Fitting a minibinder to holo-[acyl-carrier-protein] synthase

How can a small protein cover a greasy patch while also satisfying the charges around it? That is the problem at this site on holo-[acyl-carrier-protein] synthase from Gammaproteobacteria, where phenylalanines and isoleucines lie among arginines, lysines and a few acidic residues. All the structures and binding effects described here are computed predictions, and none has been measured.

The target sequence is: MAIIGLGTDIAEIERIEKALARSGEPFAQRILSEEEMAKFSQLKLQGRYLAKRFAVKEAASKALGTGIAKGVTFHDFSISNDELGKPVLALTGTAKQIADAMGVNHIHLSISDERHYAVATVIFES

The starting minibinder, 85 residues long, is: MDAAQRLVALAYEKNPNSAEDREKIYIEFAKAVESGELKEEDDIDLFAFLLMRRGFSKDYLRKVVARLKAAFSELNDEFFDFLDL

Co-folded model of the target and the binder:
Amino acid sequence: MAIIGLGTDIAEIERIEKALARSGEPFAQRILSEEEMAKFSQLKLQGRYLAKRFAVKEAASKALGTGIAKGVTFHDFSISNDELGKPVLALTGTAKQIADAMGVNHIHLSISDERHYAVATVIFES
Amino acid sequence: MDAAQRLVALAYEKNPNSAEDREKIYIEFAKAVESGELKEEDDIDLFAFLLMRRGFSKDYLRKVVARLKAAFSELNDEFFDFLDL
């Protein structure tokens, strides 16, 4: 068992909120999966939710080593919660193919936020 | 992959400190505009947001807009509102 990928990202919530105010749901839809969009549309603090999900997907793309490039899209990543409310990251599409080729068997995710920033860390483990 | 997704990938692939890479981004942007693939301003907002996050300056983006307006006079000003991000 070994750590085979690590990524972290910080997103400024106000920059996400400005983009969201200009473009609305289409901006969010480019970042969020269908499942995430459904939850997003029900929330009062939509910008904070989007910033946290953006930070996770950036961190995950860094852990893969690709960024959102080489066939990897934001929609290849989806964040849900387990029975205890803990955030869980799932990969699909090209991101999953790359992670499988790397030998990833376990994914660890931590999200934290503060007044102005959301931080996410992703670890891929064999 | 649609034109918006191709442009997103360029934000991660290209070096903001490389004049050659900055020109390649303009070329791909112009091709997508010319072909009619980029008609919605939401596709551009994400791209501009990511470019600035990756270290491309607002000055660079302003120059890209000026070149696009010169090349495609039919584009409306709302198409380029992403500069306020």
């Amino acid at each position: 068992m070994a750590i085979i990928g690590l990524g972290t990202d910080i997103a400024e919530i106000e920059r996400i909120e400005k983009a969201l105010a200009r473009s609305g749901e289409p901006f969010a839809q480019r970042i969020l999966s269908e499942e995430e969009m459904a939850k997003f549309s029900q929330l009062k603090l939509q910008g904070r939710y989007l910033a946290k999900r953006f930070a996770v997907k950036e961190a995950a793309s860094k852990a893969l080593g690709t960024g959102i490039a080489k066939g990897v899209t934001f929609h290849d990543f989806s964040i849900s919660n387990d029975e205890l409310g803990k955030p869980v990251l799932a990969l699909t599409g090209t991101a999953k193919q790359i992670a499988d080729a790397m030998g990833v068997n376990h994914i660890h995710l931590s999200i934290s936020d503060e007044r102005h920033y959301a931080v996410a860390t992703v670890i891929f483990e064999s | 992959m649609d034109a918006a997704q191709r442009l997103v990938a360029l934000a991660y692939e290209k070096n903001p400190n490389s004049a050659e890479d900055r020109e390649k981004i303009y070329i791909e942007f112009a091709k997508a505009v010319e072909s009619g693939e980029l008609k919605e301003e939401d596709d551009i907002d994400l791209f501009a947001f990511l470019l600035m996050r990756r270290g491309f300056s607002k000055d660079y983006l302003r120059k890209v807009v000026a070149r696009l307006k010169a090349a495609f006079s039919e584009l409306n000003d709302e198409f380029f509102d992403f500069l306020d991000l």

Helix 1 of the binder lies along the target loop from G67 to T73, while helix 3 crosses the target's F27, F54 and F74. Each candidate is made from the best design so far, called the parent, and compared with it.

What happens with Y12V, in helix 1 of the binder? Predicted affinity is far lower. The parent's tyrosine hydrogen-bonds to the target's E58 and rests against E58, G67 and I68. Valine has neither the hydroxyl nor the reach, which probably explains the loss, although this candidate cannot be placed on the target reliably. Y12 stays.

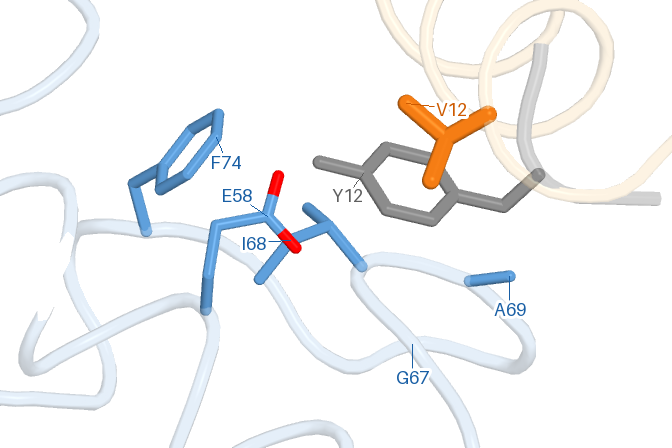
Y12V laid onto the parent's pose, with the old side chain gray, the new one orange, and target residues E58, G67, I68, A69 and F74 blue. In every panel, a dashed line is a polar contact in that particular model; the description keeps to bonds found in a majority of the models.

How does F49L, in helix 3, fare? It is predicted to bind better. Phenylalanine touches the target's R15, I16, F27 and F54, whereas leucine keeps only R15 and F27. However, binder residues D42, D45 and L46 gain contacts with the target's F27, R22 and F74, respectively, so the smaller hydrophobic side chain may let the helix settle more comfortably. This candidate becomes the parent.

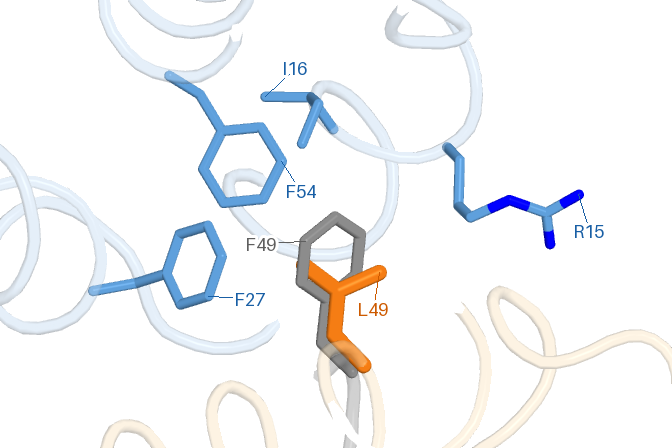
F49L among target residues R15, I16, F27 and F54.

What follows from D2Y and D84Q, in loops at opposite ends of the binder's chain? The pair is predicted to be damaging. D2 forms a salt bridge with the target's R30, and D84 forms one with its R15. Tyrosine finds no lasting contact, and glutamine only grazes the target's K18. A new bridge from the binder's D81 to the target's R22 apparently fails to compensate. The lost charges are a plausible cause, but their separate effects are unknown, and neither substitution is kept.

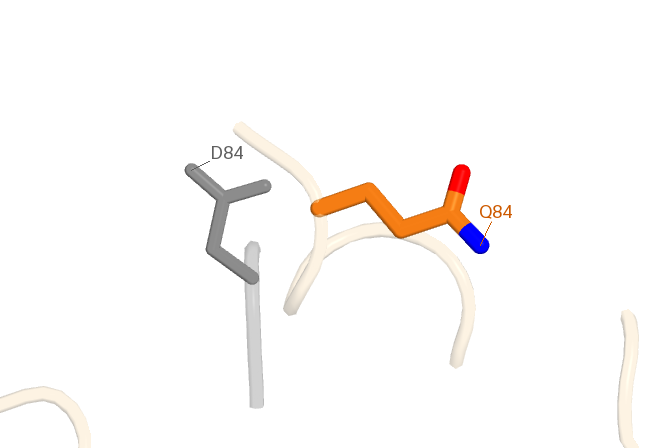
D84Q, with the parent laid onto the candidate's pose.

And if position 49 changes again, with L49R? The candidate is predicted to bind far worse. Leucine lies against the target's R15 and F27, while the arginine version has no dependable bound arrangement. A likely reason is that it brings a positive charge into a largely hydrophobic spot beside another arginine. The parent keeps leucine.

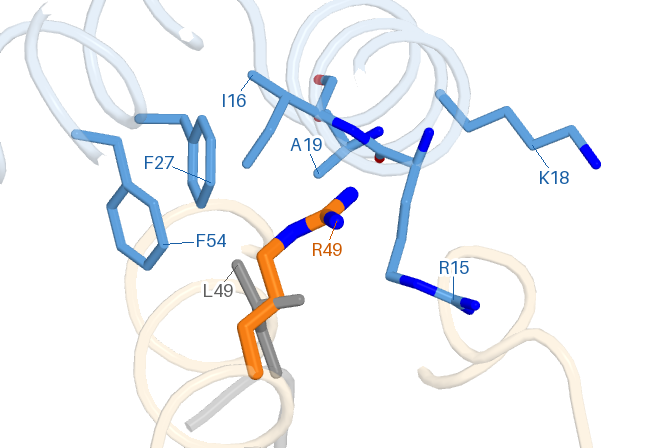
L49R laid onto the parent's pose, near target residues including R15, I16, F27 and F54.

What does L46M do, one turn earlier in helix 3? Predicted affinity is lower. Methionine retains leucine's contacts with the target's F27, R30 and F74 and adds I31. Elsewhere some contacts form, but the binder's Y12 loses its packing against the target's E58, and D45 loses its salt bridge to the target's R22. The longer, more flexible side chain may unsettle the fit, even while touching more of the target. L46 is retained.

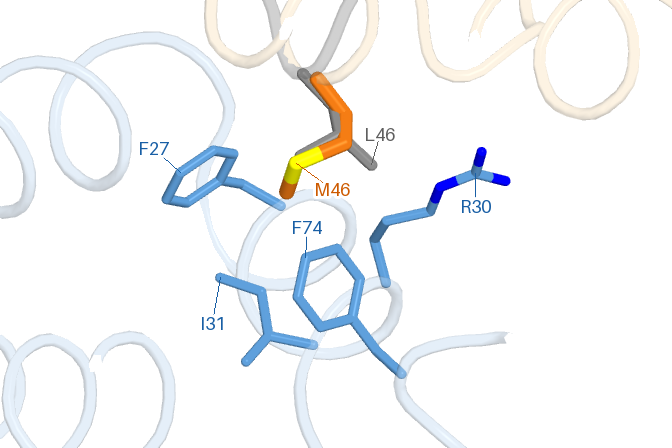
L46M with target residues F27, R30, I31 and F74.

How do E41K and D42G perform together, near the start of helix 3? Predicted affinity is far higher. Where glutamate only skims the target's R22 and S23, lysine lies against both. Glycine gives up aspartate's salt bridge to the target's R30 and most of its contact with P26 and F27, while the binder's Q5, E40 and D43 gain packing against the target's T73, P26 and R30, respectively. Removing a side chain may let the helix seat better, or lysine may supply a better surface, but neither can be credited alone. Both pass into the new parent.

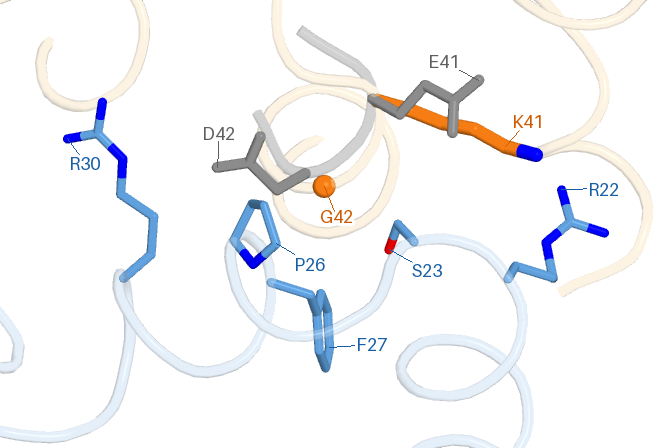
E41K and D42G beside target residues R22, S23, P26, F27 and R30.

What is the effect of D84P, in the binder's tail? It is predicted to be tolerated, with no gain. In this parent, D84 makes a backbone hydrogen bond with the target's K18. Proline only brushes K18, and the binder's D81 loses its salt bridge to the target's R22. These peripheral interactions seem to count for little here, and the parent stands.

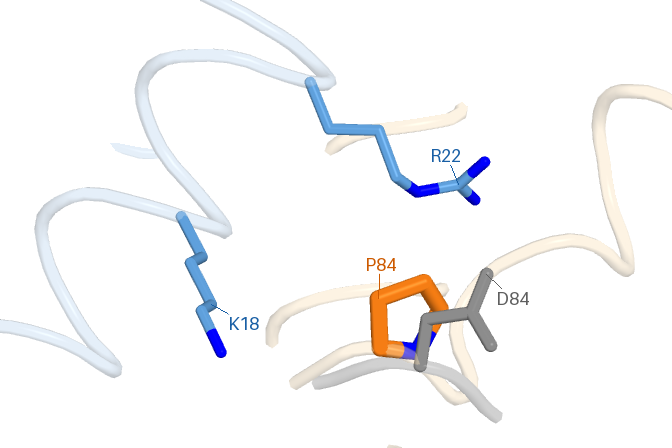
D84P near target residues K18 and R22.

Where does L46F leave the design? It is predicted to bind worse. The ring meets the same target residues as leucine now does, F27, R30, I31 and F74, but the binder's E40, K41 and D43 lose packing against the target's P26, S23 and R30, respectively. Taken with the methionine result, this suggests a space sized for leucine, where a longer or bulkier group displaces its neighbours. Leucine stays.

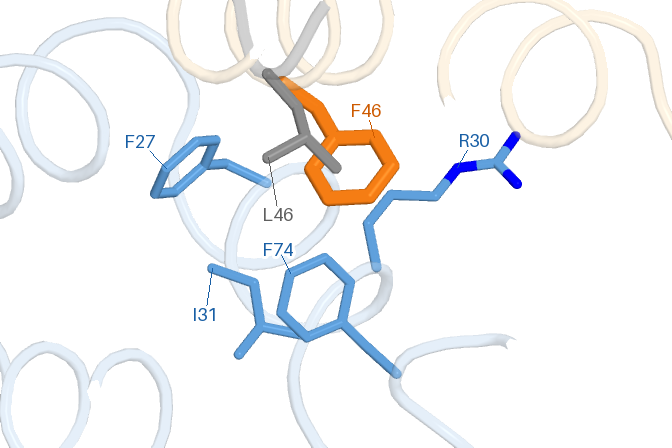
L46F among target residues F27, R30, I31 and F74.

What about F82I, in helix 5? Predicted affinity is about the same. Both side chains make only glancing contact with the target's R22, so exchanging the ring for a branched chain probably has little to disturb. The substitution is not carried forward.

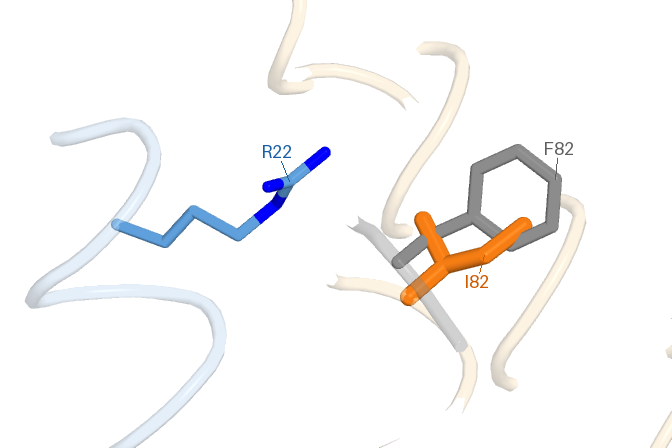
F82I next to target residue R22.

Back in the binder's tail, how does D84E compare? It is predicted to bind much as the parent does. Glutamate keeps the negative charge and the backbone hydrogen bond with the target's K18, a bond that need not depend on side-chain length. The binder's D43 loses its packing against the target's R30, apparently at little cost. D84 is kept.

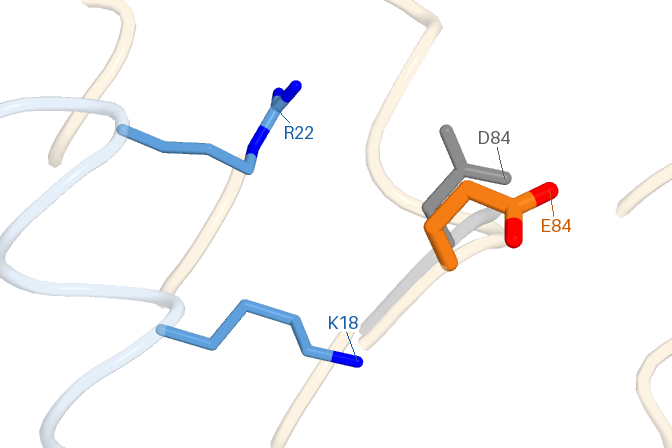
D84E near target residues K18 and R22.

How does the design respond to M52F, in helix 3? This substitution is predicted to be tolerated. Methionine scarcely reaches the target's R15, and phenylalanine does no more. The extra bulk finds no new partner, and the parent keeps M52.

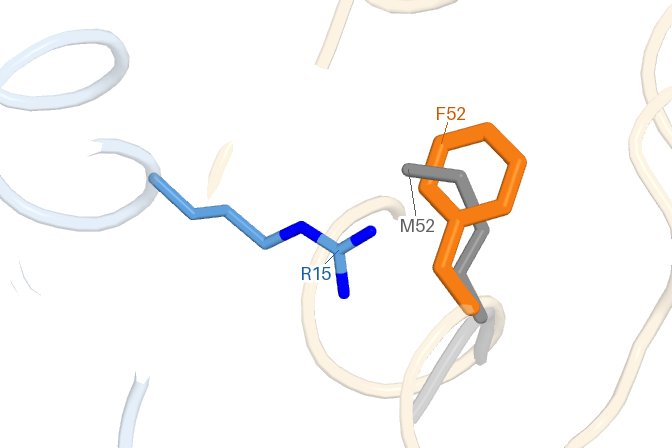
M52F beside target residue R15.

What comes of A9L, in helix 1? It is predicted to be severely damaging. Leucine still touches the target's A69, as alanine does, but the binder's Y12 loses contact with the target's G67, E13 with A69, and the more distant K41 with S23. Alanine presumably lets the helix lie close to the target loop, and leucine wedges the two apart. A9 remains.

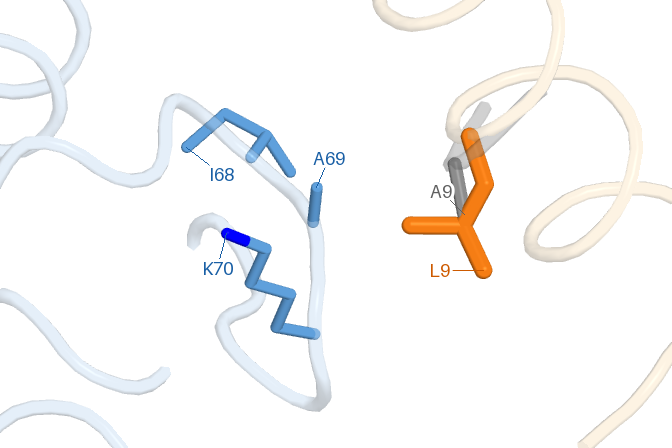
A9L facing target residues I68, A69 and K70.

And A9T, at the same position? Predicted affinity is essentially unchanged. Threonine keeps the contact with the target's A69. The binder's E13 again loses A69, so that loss alone is unlikely to explain the leucine result, but Y12 now holds its contacts. There appears to be room for a modest increase in size, though with no benefit, and alanine is kept.

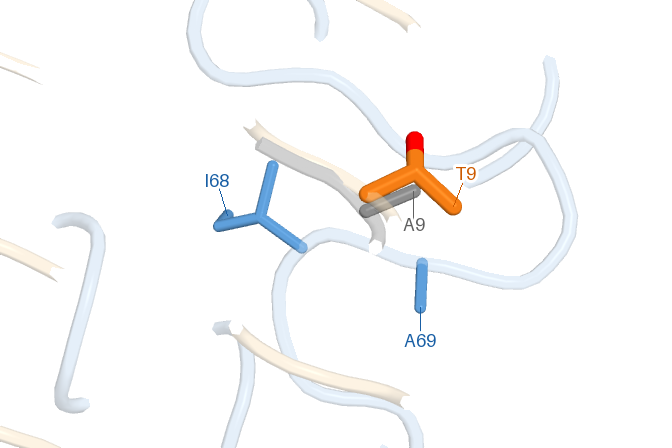
A9T facing target residues I68 and A69.

What if A9L is combined with F82L? The candidate is predicted to bind far worse. Position 9 still meets the target's A69, and position 82 still only grazes its R22. The binder's V8, E13 and K41 lose the target's I68, A69 and S23, respectively, although G42 gains a backbone hydrogen bond to that serine. Since A9L alone causes a similarly large predicted loss, it is the likely cause here. Neither substitution is adopted.

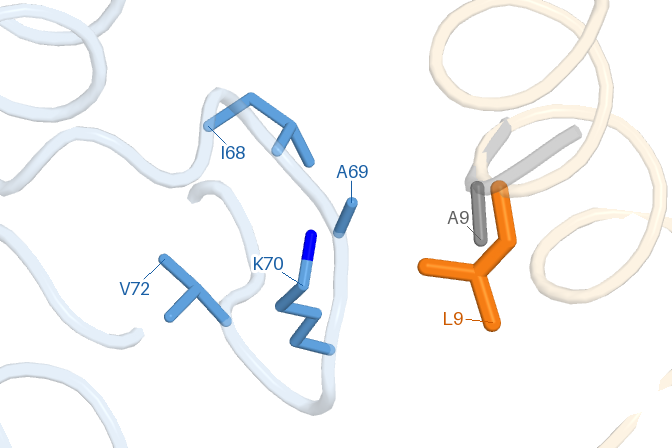
A9L with target residues I68, A69, K70 and V72.

How does K39S turn out, in the loop before helix 3? It is predicted to bind about as well as the parent. Neither lysine nor serine has a persistent contact with the target, which fits the lack of effect. The parent is unchanged.

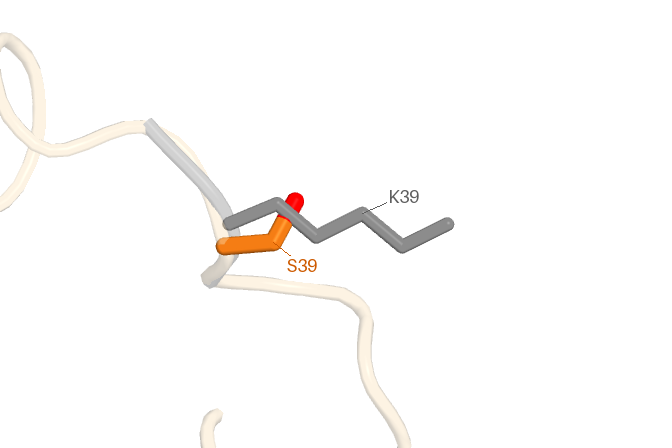
The binder's K39S substitution in close-up.

What does D45A do in helix 3? It is predicted to be advantageous. Aspartate forms a salt bridge with the target's R22 and a hydrogen bond with S23, and alanine trades both for contact with the target's F27. Meanwhile the binder's E78 takes up a salt bridge to R22, and M52 comes against the target's R15, though a few other contacts lapse. A carboxylate is costly to strip of water, so a methyl group may suit this spot beside an aromatic ring, especially when another acid can serve R22. This candidate becomes the parent.

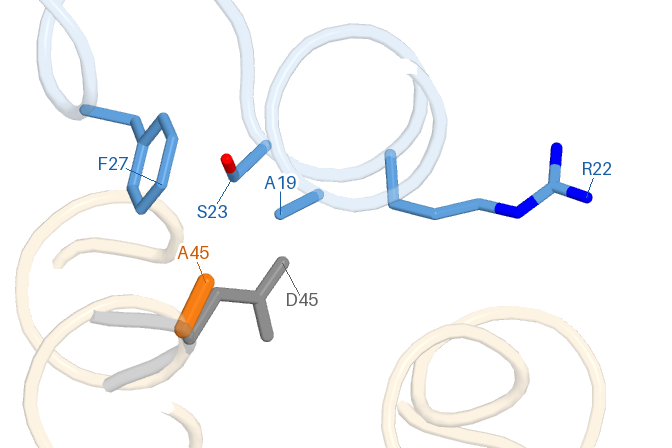
D45A among target residues A19, R22, S23 and F27.

What happens with K41R, earlier in the same helix? Predicted affinity hardly moves. Arginine preserves the positive charge and the contact with the target's S23, and adds a hydrogen bond to the backbone of its R22. Such bonds compete with water, which may be why this one brings no clear gain. K41 stays.

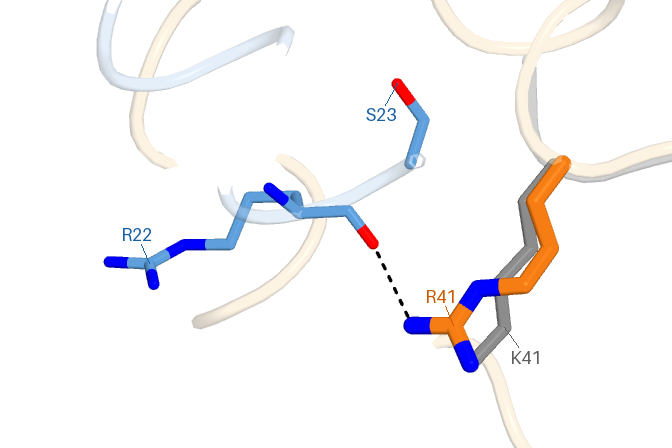
K41R beside target residues R22 and S23.

How does E78N fare, in helix 5? It is predicted to be tolerated. Asparagine keeps the backbone hydrogen bond with the target's R22 but loses glutamate's salt bridge and packing there. The bridge may be dispensable because the binder's D81 also pairs with R22. With nothing gained, the parent keeps E78.

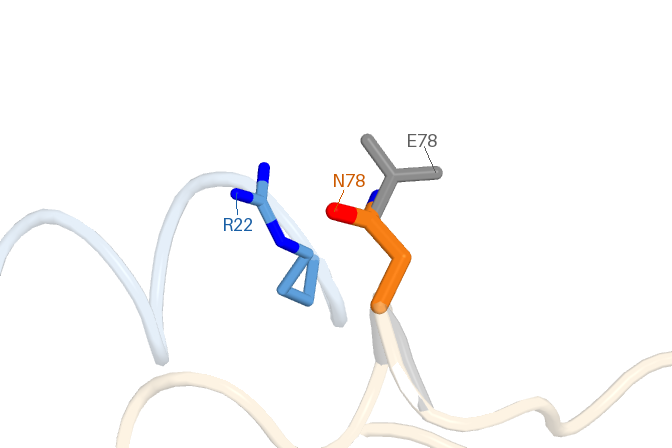
E78N next to target residue R22.

What is the result of L50I, in helix 3? Predicted affinity stays about level. Leucine touches the target's F54 and F74, and isoleucine keeps only F54. The binder's L49 gains contact with F54, however, so the hydrophobic packing may simply be redistributed. L50 is retained.

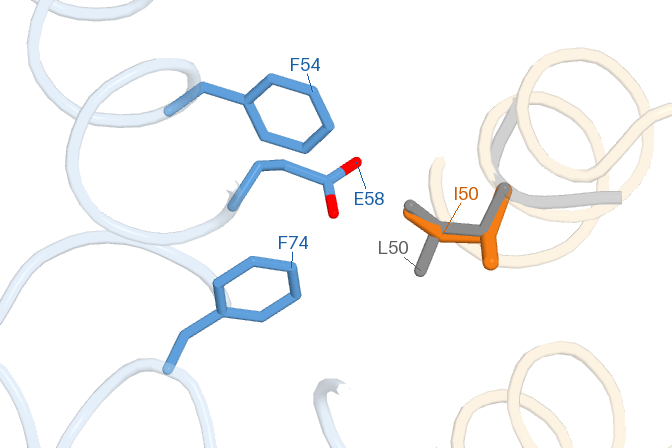
L50I among target residues F54, E58 and F74.

The best design overall is the D45A candidate, which also carries E41K, D42G and F49L. It is predicted to bind far better than the starting design, and its interface is modelled with confidence.

Its sequence is: MDAAQRLVALAYEKNPNSAEDREKIYIEFAKAVESGELKEKGDIALFALLLMRRGFSKDYLRKVVARLKAAFSELNDEFFDFLDL

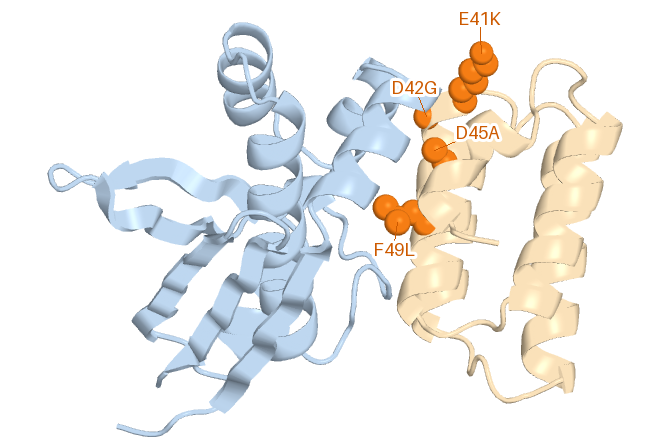
The whole final complex, with the target pale blue, the binder pale orange, and the side chains that differ from the start as orange spheres.

What, then, does this target want from a binder? Along helix 1, the predictions favor tyrosine at position 12, reaching the target's E58 and lying against its G67 and I68, and a small residue such as alanine or threonine at position 9. Along helix 3, they favor medium-sized aliphatic side chains over the target's phenylalanines: leucine at 46 and 49, and leucine or isoleucine at 50, with alanine nearby at 45. Lysine or arginine at 41 together with glycine at 42 is also favored, though the share of each position is unknown.

Around this core, the binder's D2 and D43 pair with the target's R30, and the binder's R53 with the target's D9 and E58, but no candidate isolates those residues. Binder positions 39, 52, 78, 82 and 84 accept the single substitutions tried. The predictions argue against shrinking Y12 to valine, crowding position 9 with leucine, putting a longer or bulkier side chain at 46, placing a positive charge at 49, and removing the acids at 2 and 84 together. Overall, they favor a hydrophobic core of the right size, with charged partners around its edge.